# A nanobody against a phage helicase

Our target comes from a DnaB-like replicative helicase of an unclassified Caudoviricetes phage: MENRNLSNLNPVRSVYTVIGSICQDTELLRHNDCQLKPEDFMQSLHRIVFKAINNIVFNASGDRVTNITAIDIDNYLSSYPTQYKVWNEQKGYDYIQNCLEHANKETFWQSYDLLKKCLY

Our starting binder is this nanobody: QVQLVETGGGLVQAGGSLRLSCATSGFTFSIRGMGWYRQAPGKERELVASISGGGLTIYADSVKGRFTISRDNAKNTISLEMNSLKPDDTAVYYCNIIRAGGGPNDNWGQGTQVTVSS

This is the structural model for those sequences.
């Protein structure tokens, strides 16, 4: 039976867990099975946050980045005026705190699967 | 070479105020998160306030509402305004870069002593 009652799946909560878990442990994003793309995130705030995280993790010079803070995301986005406006207007700092509250490495892959399934 | 010069410390009575300043050079200041750290005798250095390149501020619970971090990108400086000082705030204060992930750079300045007497 296909589970078409996706209104009981909370894709926003799945996003919180996915983003929050990655911020606590960037190895989740580097994992071969993790194939997140900006297009997997339906809301503009979620998408620009993921783009920032992805660039910080994979394009950082210097030491390997193992976790991401709200300061890191703010720093990155401050160079992109259109994205920075969205980040500030939609309370990006509060969004990251919500994500961190939902971070859970033990349920990351379940949340990842729900996120990808809802957007597929 | 990264250089960090802290000034503005001193002796002050409990309840008093001080303003610390940090002059920086040798890196692209405007895009870097910066923080104020402190180290009391016999204790580990701790982050008390941080500010992003874009101006987002975060404070340790022990200083929220009493301390204010600010930055001046034109002068490559950060400041820490400390109000309602307590003897527990006595420490050497340091500024530093906050690297991605929240850690400090390995290079430290001399620091500036803050002593709060009862």
């Amino acid at each position: 039976m296909e589970n078409r009652n996706l209104s009981n799946l909370n894709p926003v909560r799945s996003v919180y867990t996915v983003i929050g878990s990655i911020c606590q442990d960037t190895e989740l994003l580097r994992h071969n099975d993790c194939q997140l793309k900006p297009e997997d995130f339906m809301q503009s705030l979620h998408r620009i946050v993921f783009k920032a995280i992805n660039n910080i993790v994979f394009n950082a010079s210097g030491d390997r980045v193992t976790n991401i803070t709200a300061i890191d995301i703010d720093n990155y986005l401050s160079s992109y005026p259109t994205q920075y406006k969205v980040w500030n207007e939609q309370k990006g700092y509060d969004y990251i705190q919500n994500c961190l509250e939902h971070a859970n490495k033990e349920t990351f892959w379940q949340s990842y699967d729900l996120l990808k399934k809802c957007l597929y | 070479q990264v250089q960090l010069v802290e000034t503005g410390g001193g002796l002050v009575q409990a309840g008093g105020s001080l303003r610390l300043s940090c002059a920086t050079s040798g890196f692209t200041f405007s895009i870097r998160g910066m923080g104020w750290y402190r180290q009391a005798p016999g204790k580990e250095r701790e982050l008390v306030a941080s500010i992003s390149g874009g101006g987002l501020t975060i404070y340790a619970d022990s200083v929220k509402g009493r301390f204010t971090i600010s930055r001046d990108n034109a002068k490559n400086t950060i400041s820490l305004e400390m109000n309602s000082l307590k003897p527990d705030d006595t420490a050497v204060y340091y500024c530093n870069i906050i690297r991605a992930g929240g850690g400090p750079n390995d290079n430290w300045g001399q620091g500036t002593q803050v002593t709060v007497s009862s």

The site combines a helical surface, including the target's Ile71, Asp74, Asn75 and Tyr93, with a loop carrying Asp63, Val65 and Asn67. The binder's CDR2 meets the helices, while CDR3 reaches toward the loop. Numbering is sequential along each chain, with no antibody scheme. Every structure and binding effect here comes from computation, not experiment.

## Position 58 and the CDR3 loop

We begin with I58L, where the binder's isoleucine rests against the target's Ile71 and Tyr93. Once this edit is made, the binder is predicted to grip far more loosely than the starting design. No reliable pose emerges, so we have no contacts to explain why so modest a swap costs so much.

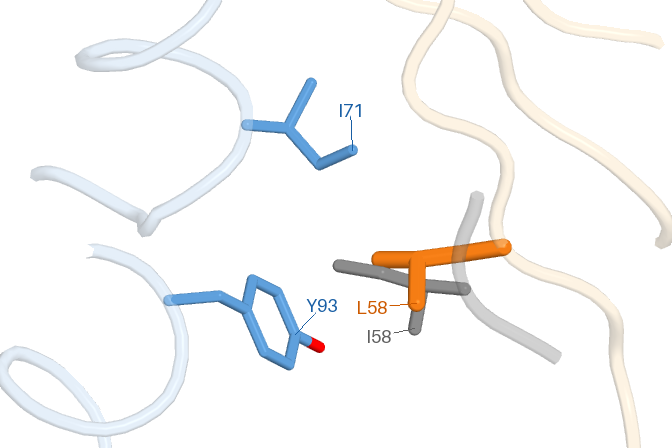
I58L beside the target's Ile71 and Tyr93, with the old side chain gray, the new one orange and target residues blue. The close-ups each come from a single predicted structure, whose polar contacts are dashed; the discussion ignores those that don't recur across predictions.

Next comes G103R, at a CDR3 glycine with no lasting target contact. This variant is predicted to bind more strongly than the starting design. The arginine forms a salt bridge with the target's Asp63, and that charge pairing may supply the gain. This becomes our working design.

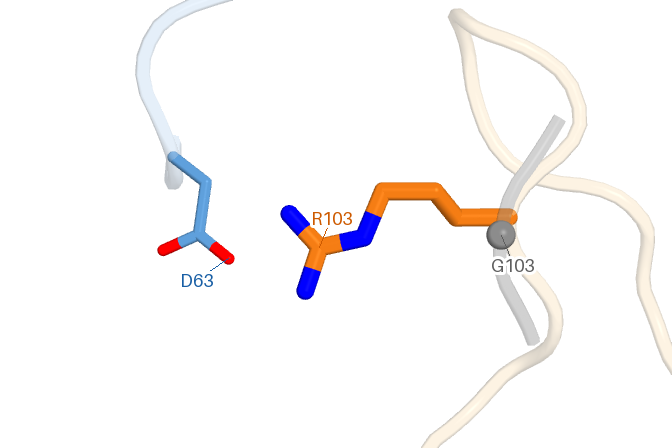
G103R near the target's Asp63.

On this background we return to I58L, the isoleucine still touching the target's Ile71 and Tyr93. Versus the working design, predicted binding is about equal. Leucine keeps both contacts. Elsewhere, the binder's Ile31, Gly33 and Ser52 pick up the target's Asn75, while Arg103 loses its salt bridge, changes that may offset each other. We keep isoleucine.

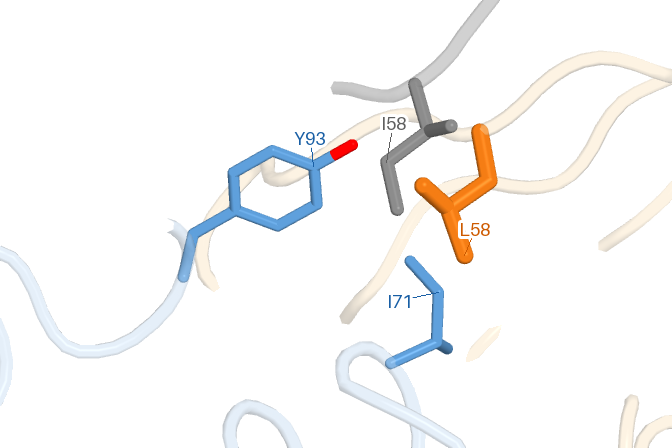
I58L with the target's Ile71 and Tyr93.

Now take I98L+A100I. The binder's Ile98 has no consistent contact, and Ala100 leans on the target's Val65. If tested, the pair should come out ahead of the working design. Leu98 only grazes the target's Ile71, while Ile100 reaches its Ile56, Val65 and Asp72. Fuller hydrophobic packing is a plausible reason, but this trial cannot separate the edits. We carry both forward.

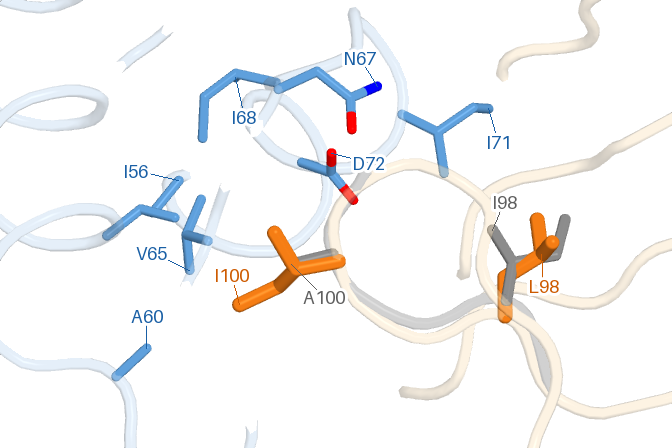
I98L+A100I among target residues including Ile56, Val65, Ile71 and Asp72.

In G101L+R103Y, we replace a glycine whose backbone hydrogen-bonds to the target's Asn67 and Asp72, and an arginine that now just brushes its Asp63 and Arg64. With these edits, the expected grip is much looser than the working design's. There is no dependable pose. Leucine may crowd the backbone's approach, or the lost charge may matter; we cannot assign blame here.

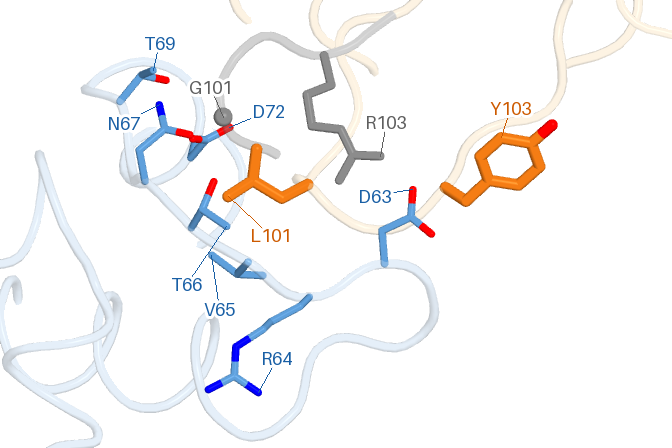
G101L+R103Y laid onto the earlier pose, near the target's Asp63, Arg64, Asn67 and Asp72.

We try I58L again, with the binder's isoleucine against the same target pair, Ile71 and Tyr93. The variant is expected to bind on par with the working design. Leucine preserves both contacts, suggesting that either hydrophobic shape can serve on this background. Isoleucine stays.

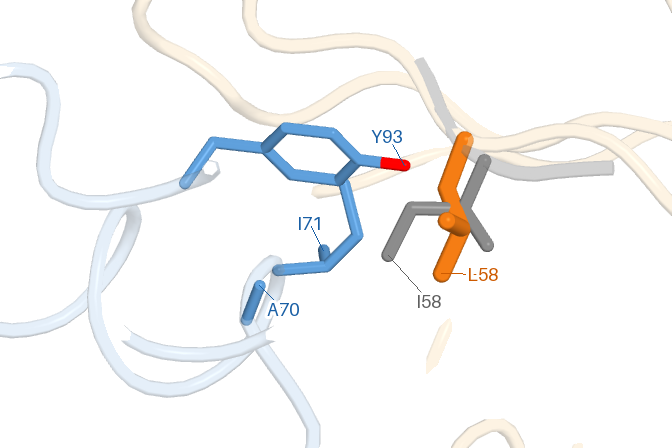
I58L beside the target's Ala70, Ile71 and Tyr93.

## Around the target's Asp72, Asp74 and Asn75

S52N changes a binder serine that lies against the target's Ile71 and Asp74 and hydrogen-bonds to the latter. Versus the working design, it is predicted to bind far worse. The complex has no convincing pose. Asparagine can hydrogen-bond too, but its larger amide probably does not fit where the small hydroxyl does.

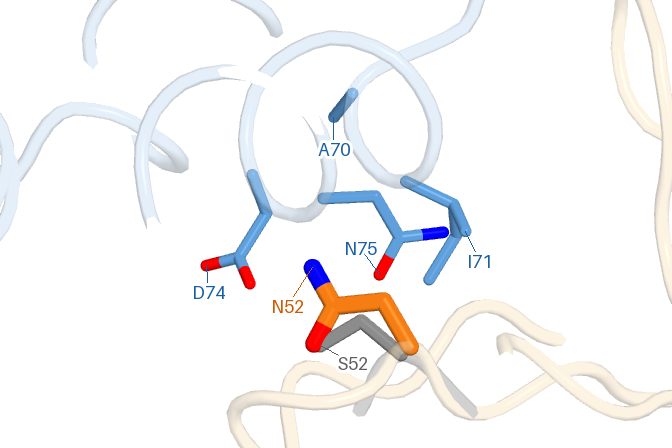
S52N laid onto the earlier pose, beside the target's Ile71, Asp74 and Asn75.

With L56I, we edit the binder leucine that covers the target's Ala70, Ile71, Asp74 and Tyr93. If tested, it should fall far behind the working design. No trustworthy pose appears. Isoleucine has the same size but branches closer to the backbone, so this spot may require leucine's shape.

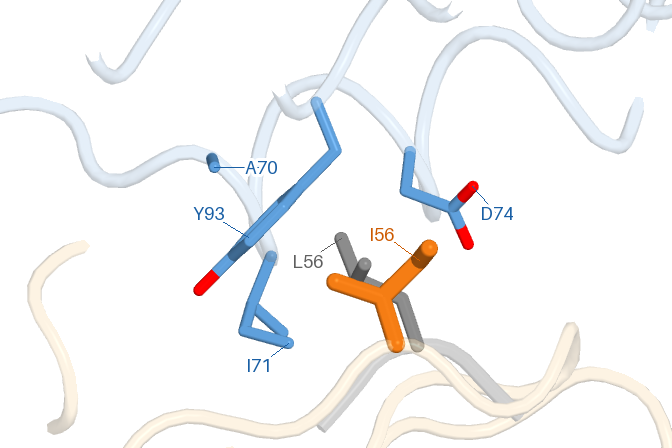
L56I among the target's Ala70, Ile71, Asp74 and Tyr93.

G101Q alters the binder glycine whose backbone bonds to the target's Asn67 and Asp72. Once it is made, the modelled grip is far looser than the working design's. Yet glutamine hydrogen-bonds to the target's Thr66, both side chain and backbone, lies against Asn67 and retains the Asp72 bond. The backbone bond to Asn67 disappears, however, and the binder's Ile58 leaves the target's Tyr93. Accommodating a side chain here seems to disturb the wider fit.

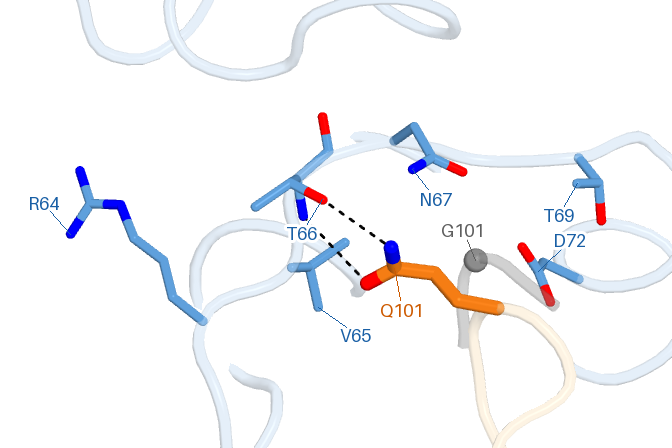
G101Q near the target's Thr66, Asn67 and Asp72.

In CDR1, G33A replaces a glycine that lightly touches the target's Asn75. This variant is expected to bind more strongly than the working design. Alanine itself only skims the target's Ile71 and Asn75. But the binder's Ile31 gains a backbone hydrogen bond to Asn75 and Ser52 settles against that residue, while Leu56 leaves the target's Ala70. The methyl group may help indirectly by steadying the loop. We keep it.

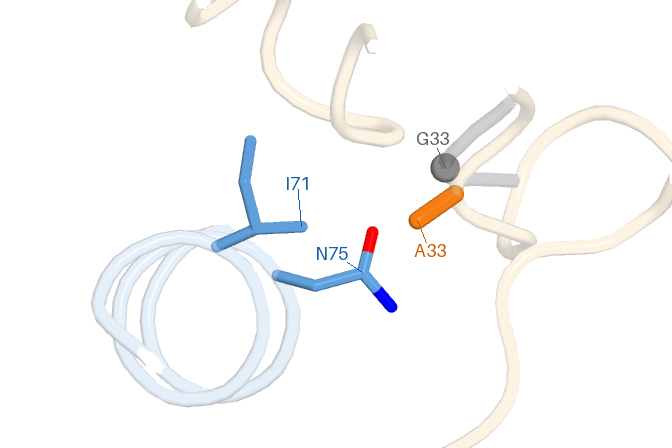
G33A beside the target's Ile71 and Asn75.

Then comes G54R, at a CDR2 glycine whose backbone hydrogen-bonds to the target's Tyr84. Versus the working design, predicted binding is much worse. Arginine both bonds to Tyr84 and lies against it, but the binder's Ile31 loses its bond to the target's Asn75, and Ser52 stops packing against Asp74 and Asn75. The bulky side chain may be pushing its neighbours out of place.

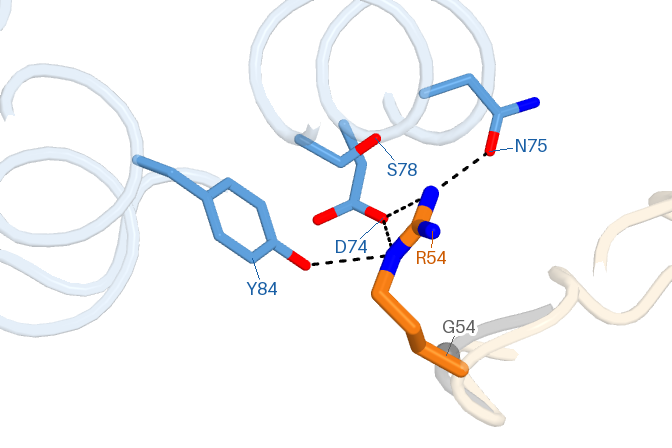
G54R near the target's Asp74, Asn75, Ser78 and Tyr84, with the old binder laid onto the new pose.

G54R+I58L changes both that glycine, bonded to the target's Tyr84, and the isoleucine on its Ile71 and Tyr93. If tested, the pair should trail the working design by a wide margin. Arg54 again engages Tyr84, and Leu58 keeps isoleucine's partners. The binder's Leu98 gains the target's Ile71, but Ser52 again loses Asn75. Since G54R alone fares similarly, arginine is the likely cause.

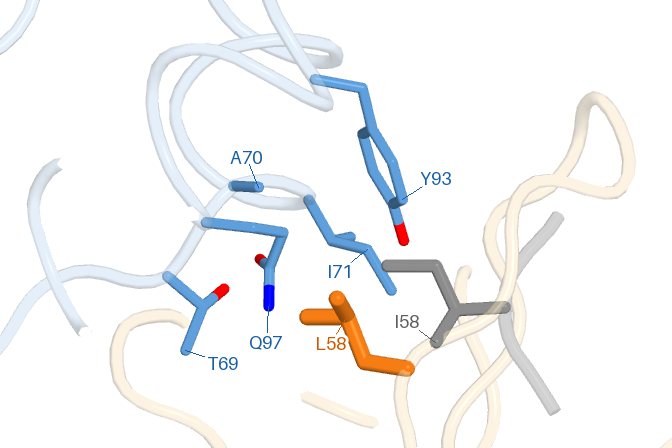
The I58L edit of this pair, near the target's Ala70, Ile71 and Tyr93.

## CDR3 along the target's loop

G101R revisits the binder glycine bonded through its backbone to the target's Asn67 and Asp72. With this edit, the binder is expected to hold far more loosely than the working design. No reliable pose is found, despite the acidic target residues nearby. Leucine, glutamine and arginine differ chemically, so their common problem is probably bulk or the loss of glycine's backbone freedom.

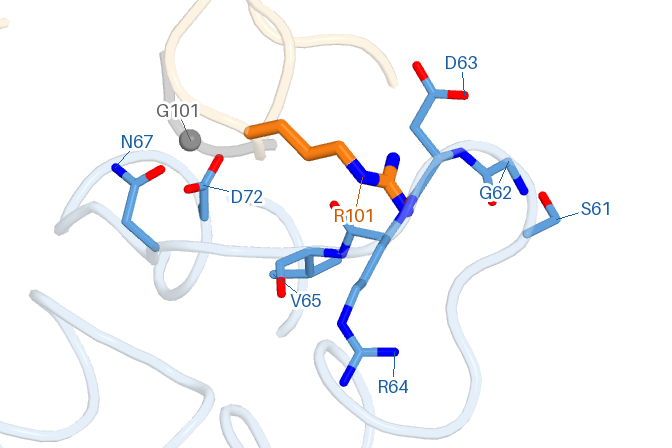
G101R laid onto the earlier pose, near the target's Asp63, Asn67 and Asp72.

I100A trims back the binder isoleucine touching the target's Ile56, Val65 and Asp72. The variant is predicted to match the working design in binding. Alanine retains only Val65, but the binder's Ala33, Ser50 and Arg103 gain packing against the target's Asn75, Ile71 and Asp63, respectively. These may compensate, and they caution us against crediting the earlier pair's gain to Ile100 alone. We leave isoleucine in place.

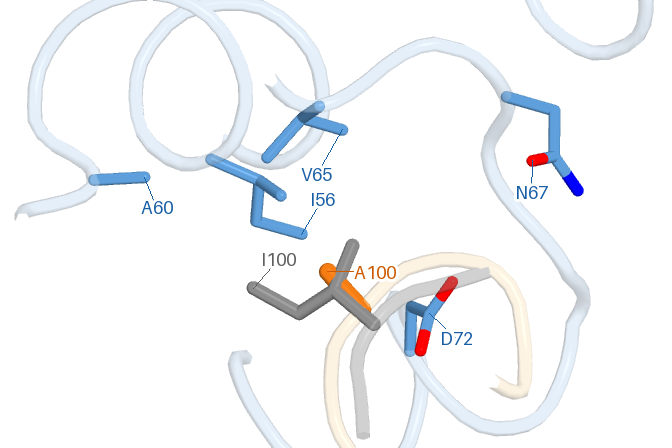
I100A beside the target's Ile56, Val65 and Asp72.

R99T removes the binder arginine that forms a salt bridge with the target's Asp63. Versus the working design, computed binding is about the same. Threonine makes just a glancing contact with the target's Asp72. The bridge may be worth little because water competes for both charges. Arginine stays.

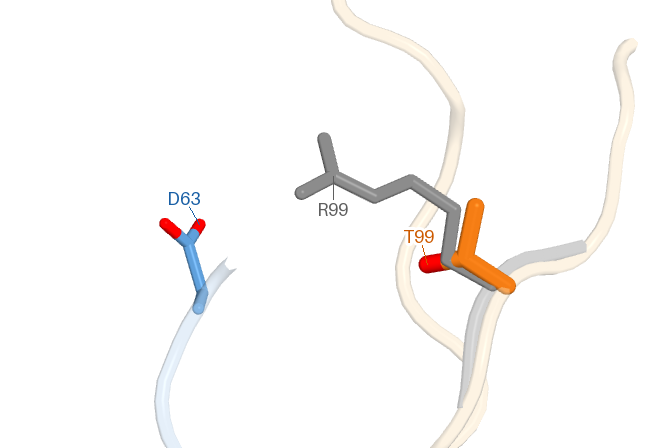
R99T near the target's Asp63.

G102P replaces a CDR3 glycine in faint contact with the target's Thr69 and Asp72. If tested, it should land far behind the working design. No credible pose results. Proline restricts the backbone and lacks an amide hydrogen, which may distort the loop right beside Gly101.

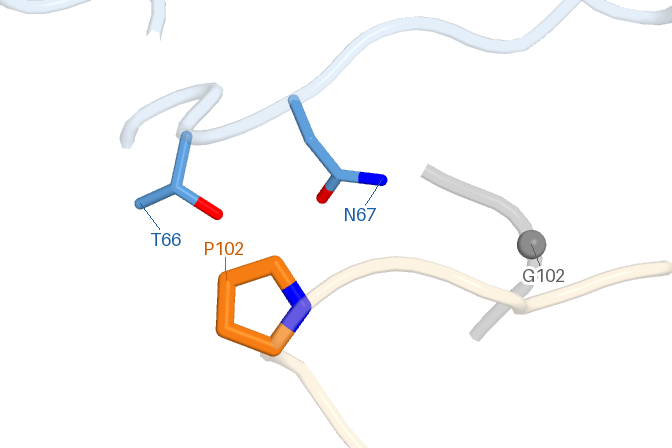
G102P laid onto the earlier pose, near the target's Thr66 and Asn67.

## The whole interface

The best design carries G33A+I98L+A100I+G103R, and is predicted to bind far better than the start, with a confidently modelled interface: QVQLVETGGGLVQAGGSLRLSCATSGFTFSIRAMGWYRQAPGKERELVASISGGGLTIYADSVKGRFTISRDNAKNTISLEMNSLKPDDTAVYYCNILRIGGRPNDNWGQGTQVTVSS

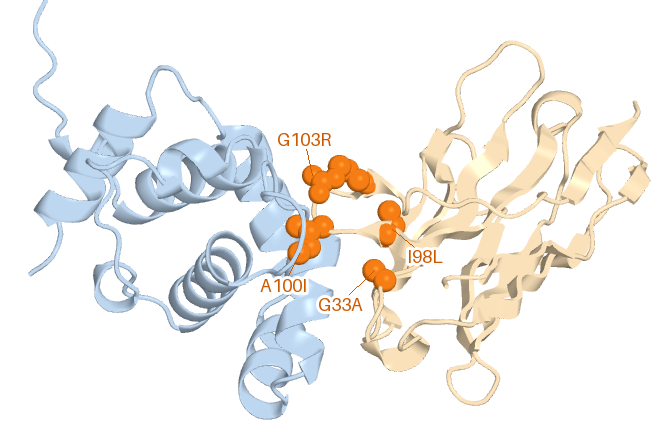
The final complex, target pale blue and binder pale orange, with side chains that differ from the start as orange spheres.

So what does this target want? On its helices, the predictions favor the binder's small Ser52 bonding to Asp74, and Leu56 and Ile58 covering Ile71 and Tyr93. Position 58 tolerates leucine on the later backgrounds, without benefit. They also favor close backbone contacts, from the binder's Ile31 and Gly53 to the target's Asn75, and from Gly54 to Tyr84, with alanine at binder position 33.

In CDR3, they favor glycine at 101, bonding to the target's Asn67 and Asp72, and a flexible glycine at 102. Leu98 and Ile100 help as a pair, though alanine also serves at 100. Arginine is favored over glycine at 103, even though its salt bridge does not persist, and Arg99 appears replaceable.

The predictions argue against asparagine at binder position 52, isoleucine at 56, proline at 102 and large side chains at 54 or 101, even those that make new contacts of their own.